Substitutions in a minibinder against an archaeal peptidase domain protein

The target is the peptidase S24/S26A/S26B/S26C domain-containing protein from a Euryarchaeota archaeon.

Target sequence: MFHKKLIKLISGKYRLILIRGESMLPTLRNGQITWVDYSKDALKNLKIGDVVLFKNPFGKNLIVKRIFKFDENKGFWMKGDNKNILESTDSEVFGYVKFELLKGKICIRK

Starting binder sequence: MSEEIKRILSELRDKAQEVNNEDAKEALGRLLSLAVKEGATEEEIRRTFEEVRREIRGLLSKSEADELIPIIDRLEEAVLRRARRRAQ

Modelled complex:
Amino acid sequence: MFHKKLIKLISGKYRLILIRGESMLPTLRNGQITWVDYSKDALKNLKIGDVVLFKNPFGKNLIVKRIFKFDENKGFWMKGDNKNILESTDSEVFGYVKFELLKGKICIRK
Amino acid sequence: MSEEIKRILSELRDKAQEVNNEDAKEALGRLLSLAVKEGATEEEIRRTFEEVRREIRGLLSKSEADELIPIIDRLEEAVLRRARRRAQ
Repeated sequence: MFHKKLIKLISGKYRLILIRGESMLPTLRNGQITWVDYSKDALKNLKIGDVVLFKNPFGKNLIVKRIFKFDENKGFWMKGDNKNILESTDSEVFGYVKFELLKGKICIRK
Repeated sequence: MSEEIKRILSELRDKAQEVNNEDAKEALGRLLSLAVKEGATEEEIRRTFEEVRREIRGLLSKSEADELIPIIDRLEEAVLRRARRRAQ
């Protein structure tokens, strides 16, 4: 358990990112630094409710959103956590996100 | 967002996913974002759709563009109808 997290850190599969934007409030704040698990194990074990980093299907940027639902053939439907904004780039814009666009799982403390 | 716009968006996204040109995908993404944005003005809608049609025709093959343009046209008409109703 602890040794798996340490192995990922040493191997470079566990890295920090800087959060930009407010679409994931209150879970993640603009300017917050958080860990991302880039391991294939994390990506293989994704569940509804997990927060993920992925490539925008219709852009060159990376996006952080929560998995809202899953379809075996289409992939993952993404939504932001912030209920006070309507201009978030999420799956209402880009639709389902295929597995190959996923980069890592955001580590969220509860 | 209306069911009509949602259906056209889904159709456009499905066709756009088959495109291998990243600049064309980015242009199409601007249309998708504009269609979701309910406060866009008629002028903004017309300008953006015309720009993206021009980019699609310049970046993609005639065959690829011919598949996308009719969908883009239907989306523009639906989004313009929404914008006109809000202006009244």

All structures and effects on binding described here come from computational prediction, not from laboratory measurement.

The first candidate carries Q17G and S33Q, and the predicted verdict is an improved binder. On helix 2, the binder's Ser33 only grazes target Val93, whereas the longer Gln33 rests against it and hydrogen bonds to target Thr89. On helix 1, Gly17 gives up faint contacts with target Tyr96 and Lys98 and keeps one with Phe58. The reach of Gln33 is a plausible explanation, though neither substitution is tested alone. Both carry forward.

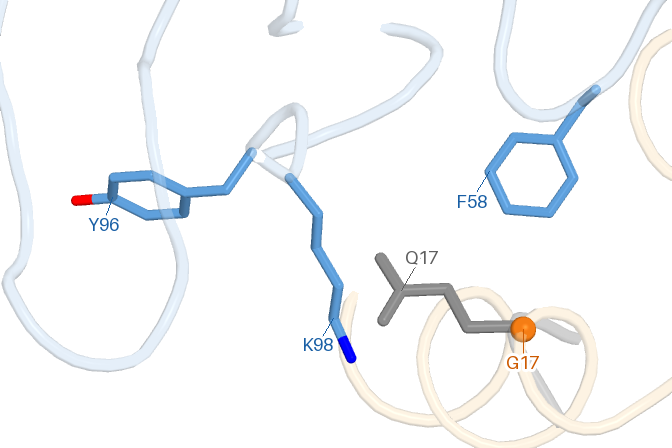
Q17G beside target Phe58, Tyr96 and Lys98, with the old side chain in gray, the new residue in orange and target residues in blue. Here and below, any dashes link polar atoms that lie close in one sampled model; only those that persist from model to model count as bonds in the text.

With E22D, L32R and Q33D, predicted affinity falls far below that of the best design so far, and the binder has no reliable placement. These helix 2 positions previously supply a salt bridge from Glu22 to target Lys55, packing of Leu32 against target Phe58 and Val93, and the new Gln33 contacts. Putting charges against that nonpolar surface is probably costly, and the shorter Asp22 may reach its partner less easily.

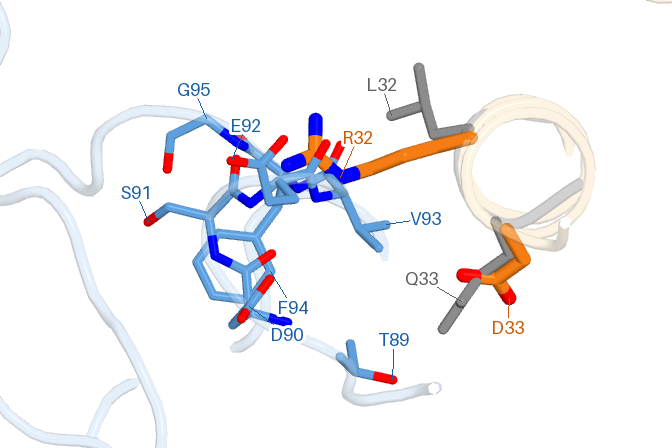
L32R and Q33D overlaid on the earlier pose, near target Thr89, Glu92, Val93 and Phe94.

The A16G and N21S pair is predicted to help binding. The binder's Ala16, on helix 1, sits against target Phe58, while Gly16 only brushes it. Loop position 21 has no lasting target contact as either residue. The contacts do not explain the gain, but both substitutions are kept.

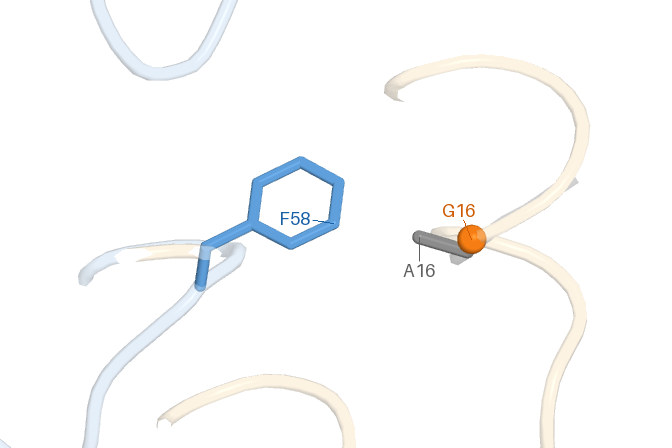
A16G next to target Phe58.

For L32D with Q33L, the computed verdict is a severely impaired binder with no dependable bound arrangement. Leucine at binder position 33 could in principle still cover target Val93, but its side chain cannot hydrogen bond to Thr89. Asp32 brings a carboxylate to the spot facing target Phe58 and Val93, where it would likely lose water without gaining a partner.

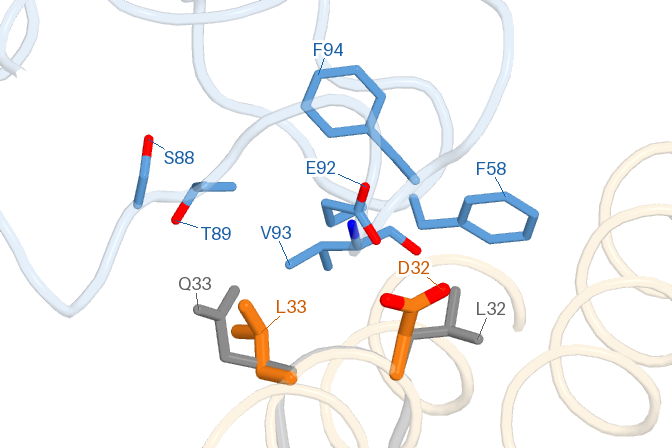
Q33L and L32D superimposed on the earlier pose, with target Phe58, Thr89 and Val93.

When K25Y, L32F and Q33W are combined, modelled affinity drops steeply, and how the chains meet becomes uncertain. The binder's Lys25, Leu32 and Gln33 normally lie against target Phe58, Val93 or both. Aromatic rings might seem suited to those nonpolar partners, but three on one helix face may be too bulky.

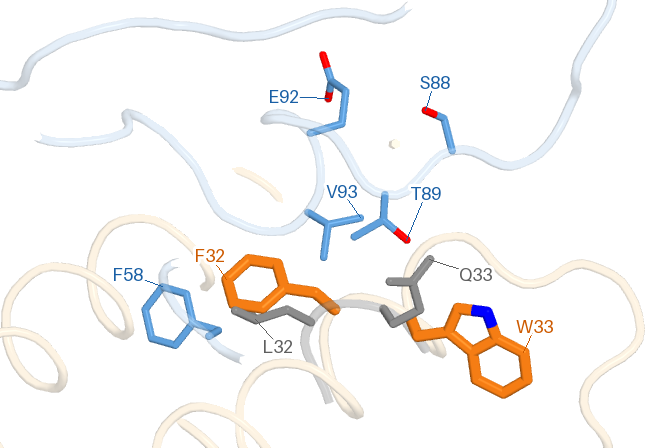
Q33W and L32F placed on the earlier pose, near target Phe58, Thr89 and Val93.

Making K25G and L32Y together is expected to hurt binding badly, and no trustworthy complex emerges. Glycine removes the binder's Lys25 side chain from target Phe58 and may loosen helix 2. Tyrosine replaces the binder's branched Leu32 with a larger, flat ring and a hydroxyl, which may fit poorly against target Phe58 and Val93.

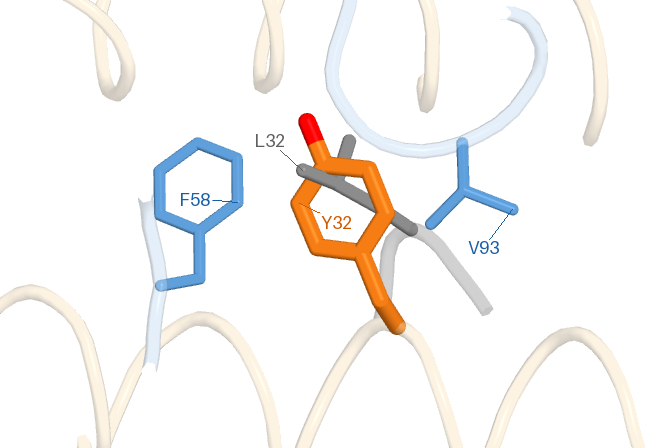
L32Y with target Phe58 and Val93.

Next come K25W and L28Y, and the predicted verdict is a much poorer binder, with its position on the target unresolved. In the best design so far, Lys25 leans on target Phe58 and Leu28 just reaches it. Enlarging both could crowd that ring or disturb the binder's own packing. Retaining the binder's Leu32 is evidently not enough.

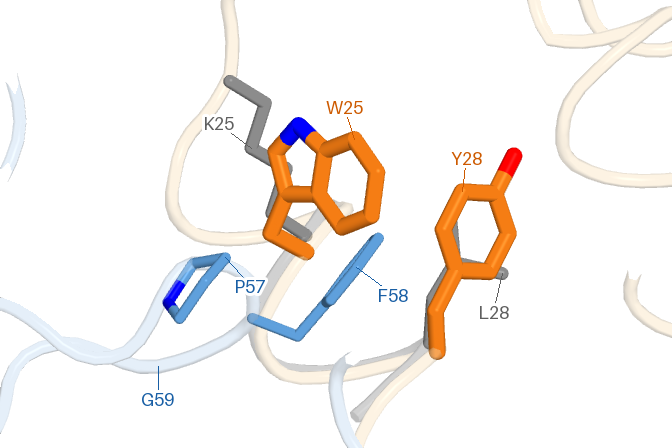
K25W and L28Y overlaid on the earlier pose, beside target Pro57, Phe58 and Gly59.

For the G16E and G29R candidate, computed affinity falls sharply, leaving no clear binding mode. Both binder glycines lightly touch target Phe58, and Gly29 also skims Val93. Such sparse contacts can look like room to fill, but small residues may be what lets helices 1 and 2 approach the target closely.

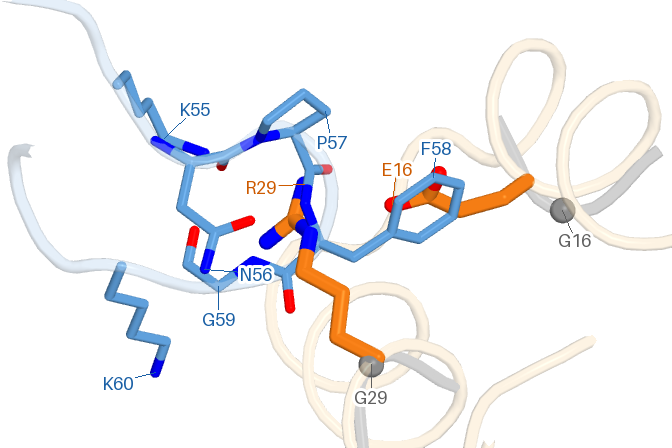
G29R and G16E set on the earlier pose, along the target stretch from Lys55 to Lys60.

The R13N and V36K substitutions greatly weaken predicted binding, and the new contacts cannot be assigned with confidence. The binder's Arg13, on helix 1, lies against target Phe58, Phe94 and Gly95 and hydrogen bonds to the Glu92 backbone. Asparagine is probably too short to do all that. Lys36 also puts a charge where the binder's valine meets target Val93.

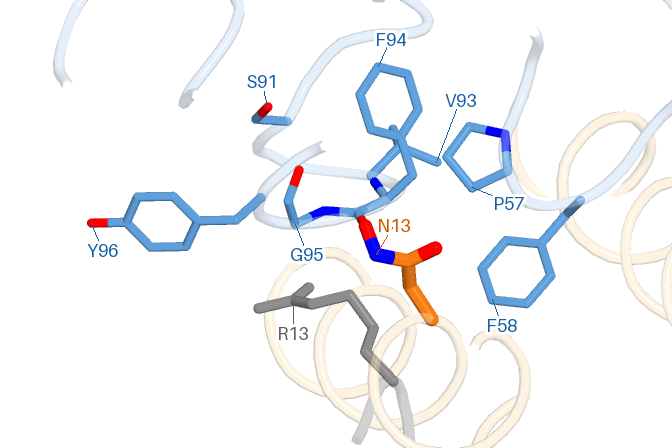
R13N among target Phe58, Val93, Phe94 and Gly95.

M1L with R13S is computed to give a heavily impaired binder that lacks a well-defined pose. The binder's Met1 makes only a glancing contact with target Glu92. The likelier cause is therefore the loss of Arg13 from the binder, since serine cannot match its combination of a long packing surface and a hydrogen-bonding tip.

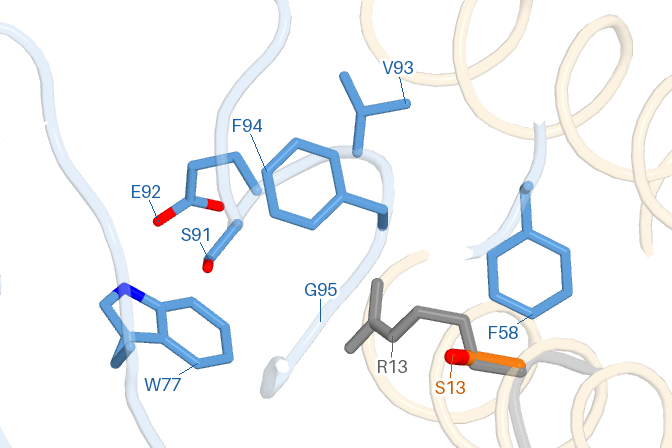
R13S superimposed on the earlier pose, with target Phe58, Glu92, Phe94 and Gly95.

With E26M and L28R, expected affinity is far lower than for the best design so far, and no convincing interface forms. The binder's Glu26 rests on target Gly59 and Lys60 and makes a salt bridge with the lysine, which neutral methionine cannot do. The binder's Leu28 hardly contacts target Phe58, so arginine there may instead upset packing between the binder's helices.

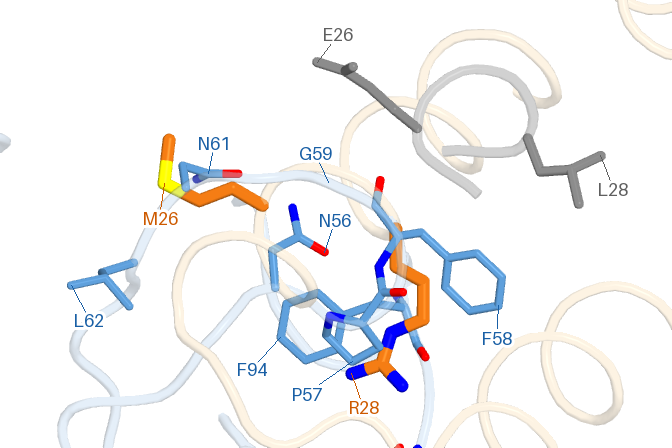
E26M and L28R placed on the earlier pose, near target Pro57, Phe58 and Gly59.

The combination of R13Q, Q33P and G58A hurts modelled binding severely, with no credible placement. Glutamine shortens the reach of binder position 13, while Pro33 removes the side chain that bonds to target Thr89 and may kink helix 2. The binder's Gly58, on helix 3, has no persistent target contact, so its replacement is the least obvious cause.

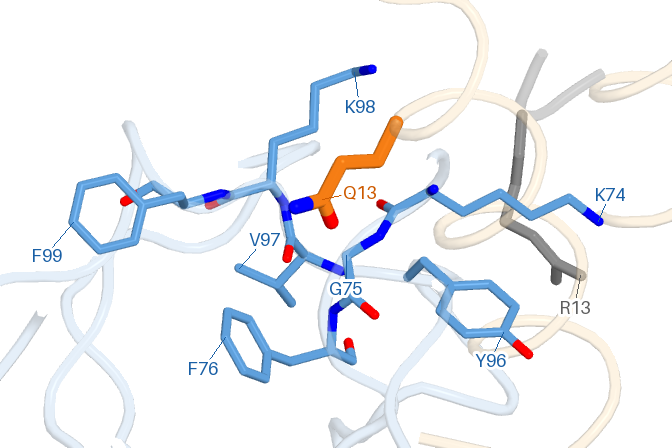
R13Q overlaid on the earlier pose, with target Lys74, Phe76, Tyr96 and Lys98.

For I8V, L9M and E43A, the predicted verdict is a better binder. On helix 1, Met9 keeps leucine's light touch on target Glu92 and adds one on Val93. Binder positions 8 and 43 make no steady target contact before or after. The unchanged binder Arg13 gains a hydrogen bond to the backbone of target Val93, so helix 1 may settle a little differently. No single substitution can be credited, and all three carry forward.

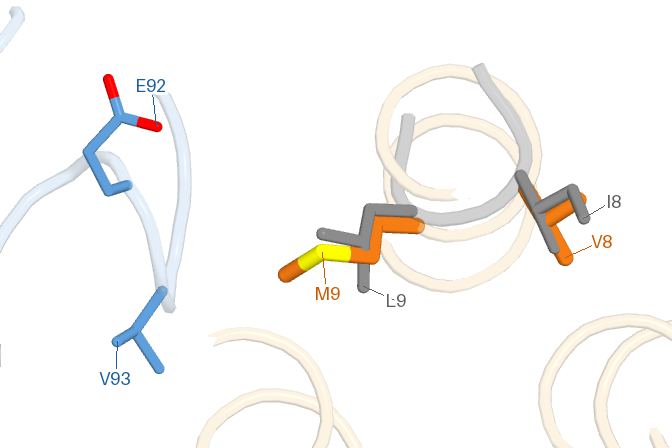
L9M and I8V with target Glu92 and Val93.

For E26P with K37R, predicted affinity plunges and the bound geometry is left in doubt. Proline cannot keep the salt bridge from binder position 26 to target Lys60, and it lacks the backbone NH that helps hold a helix together. That seems more damaging than the conservative swap at the binder's Lys37, a loop residue that only grazes target Glu87.

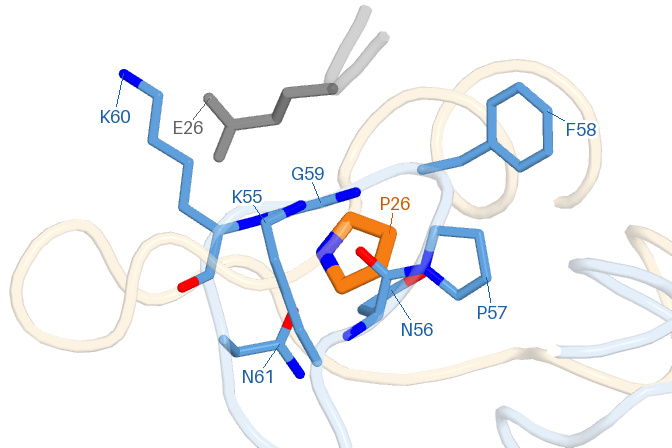
E26P set on the earlier pose, beside target Phe58, Gly59 and Lys60.

The S10E, E38P and P70A set is roughly neutral for computed binding. None of the original residues holds a target contact. Afterward, binder Glu10 forms a salt bridge with target Lys74, loop residue Pro38 nestles against target Glu87, and Ala70 on helix 4 stays uninvolved. Extra contacts need not bring a gain, perhaps because water competes for exposed sites. These substitutions are not kept.

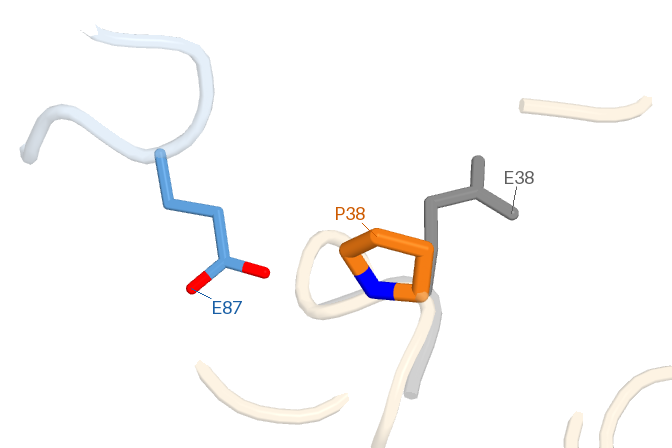
E38P next to target Glu87.

The candidate with K25E, E26I and V36K is predicted to be a far weaker binder, without a reliable docking position. Ile26 cannot pair with the charge of target Lys60, Glu25 offers target Phe58 less hydrocarbon than lysine does, and Lys36 brings a charge toward target Val93. Any of these could contribute.

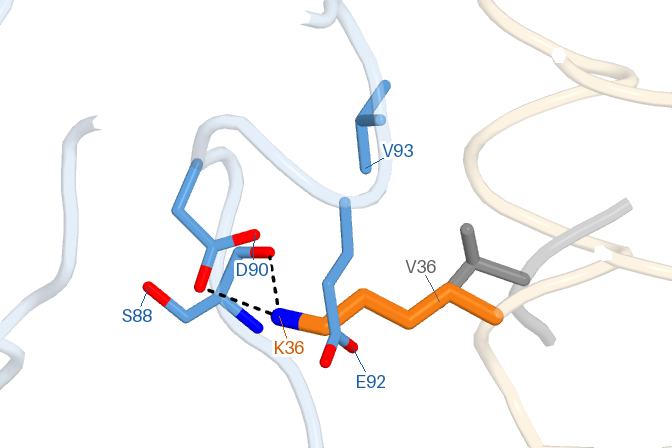
V36K near target Ser88, Asp90, Glu92 and Val93.

The best design overall is the one produced by I8V, L9M and E43A, which also inherits A16G, Q17G, N21S and S33Q. It is predicted to bind far better than the starting design, and its interface is modelled with confidence.

Final binder sequence: MSEEIKRVMSELRDKGGEVNSEDAKEALGRLLQLAVKEGATEAEIRRTFEEVRREIRGLLSKSEADELIPIIDRLEEAVLRRARRRAQ

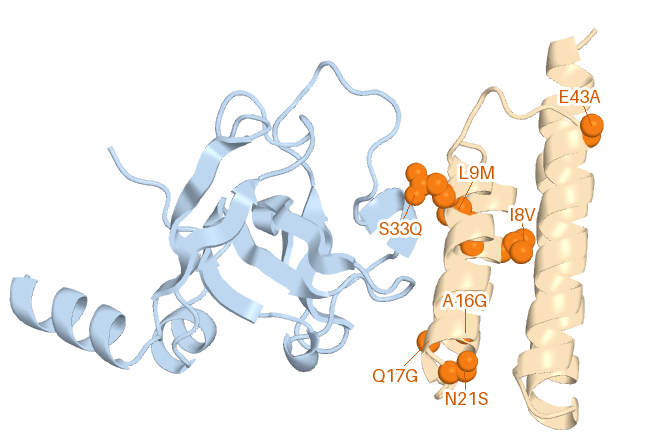
The whole final complex, with the target in pale blue, the binder in pale orange and side chains that differ from the start as orange spheres.

The predictions favor a binder that fits closely around target Phe58 and Val93. On helix 1, that means the long Arg13, which covers target Phe58, Phe94 and Gly95 and hydrogen bonds to the Val93 backbone. On helix 2, it means the long Lys25 side chain against target Phe58, modest aliphatic residues at Leu32 and Val36, and Gln33 reaching target Thr89 and Val93. Acidic binder residues complete the interface, with Glu22 pairing with target Lys55, and Asp23 and Glu26 with target Lys60. The favored design also has glycine at 16, 17 and 29, methionine at 9 and leucine at 28.

The predictions disfavor shortening binder Arg13, putting charged or aromatic residues at 32, placing lysine at 36, removing the acid at 26, adding bulk around target Phe58 and introducing proline within helix 2. Every candidate changes several residues at once, so these preferences are inferred from combinations, with the most repeated support for keeping the binder's Arg13, Lys25, Glu26, Leu32 and Gln33.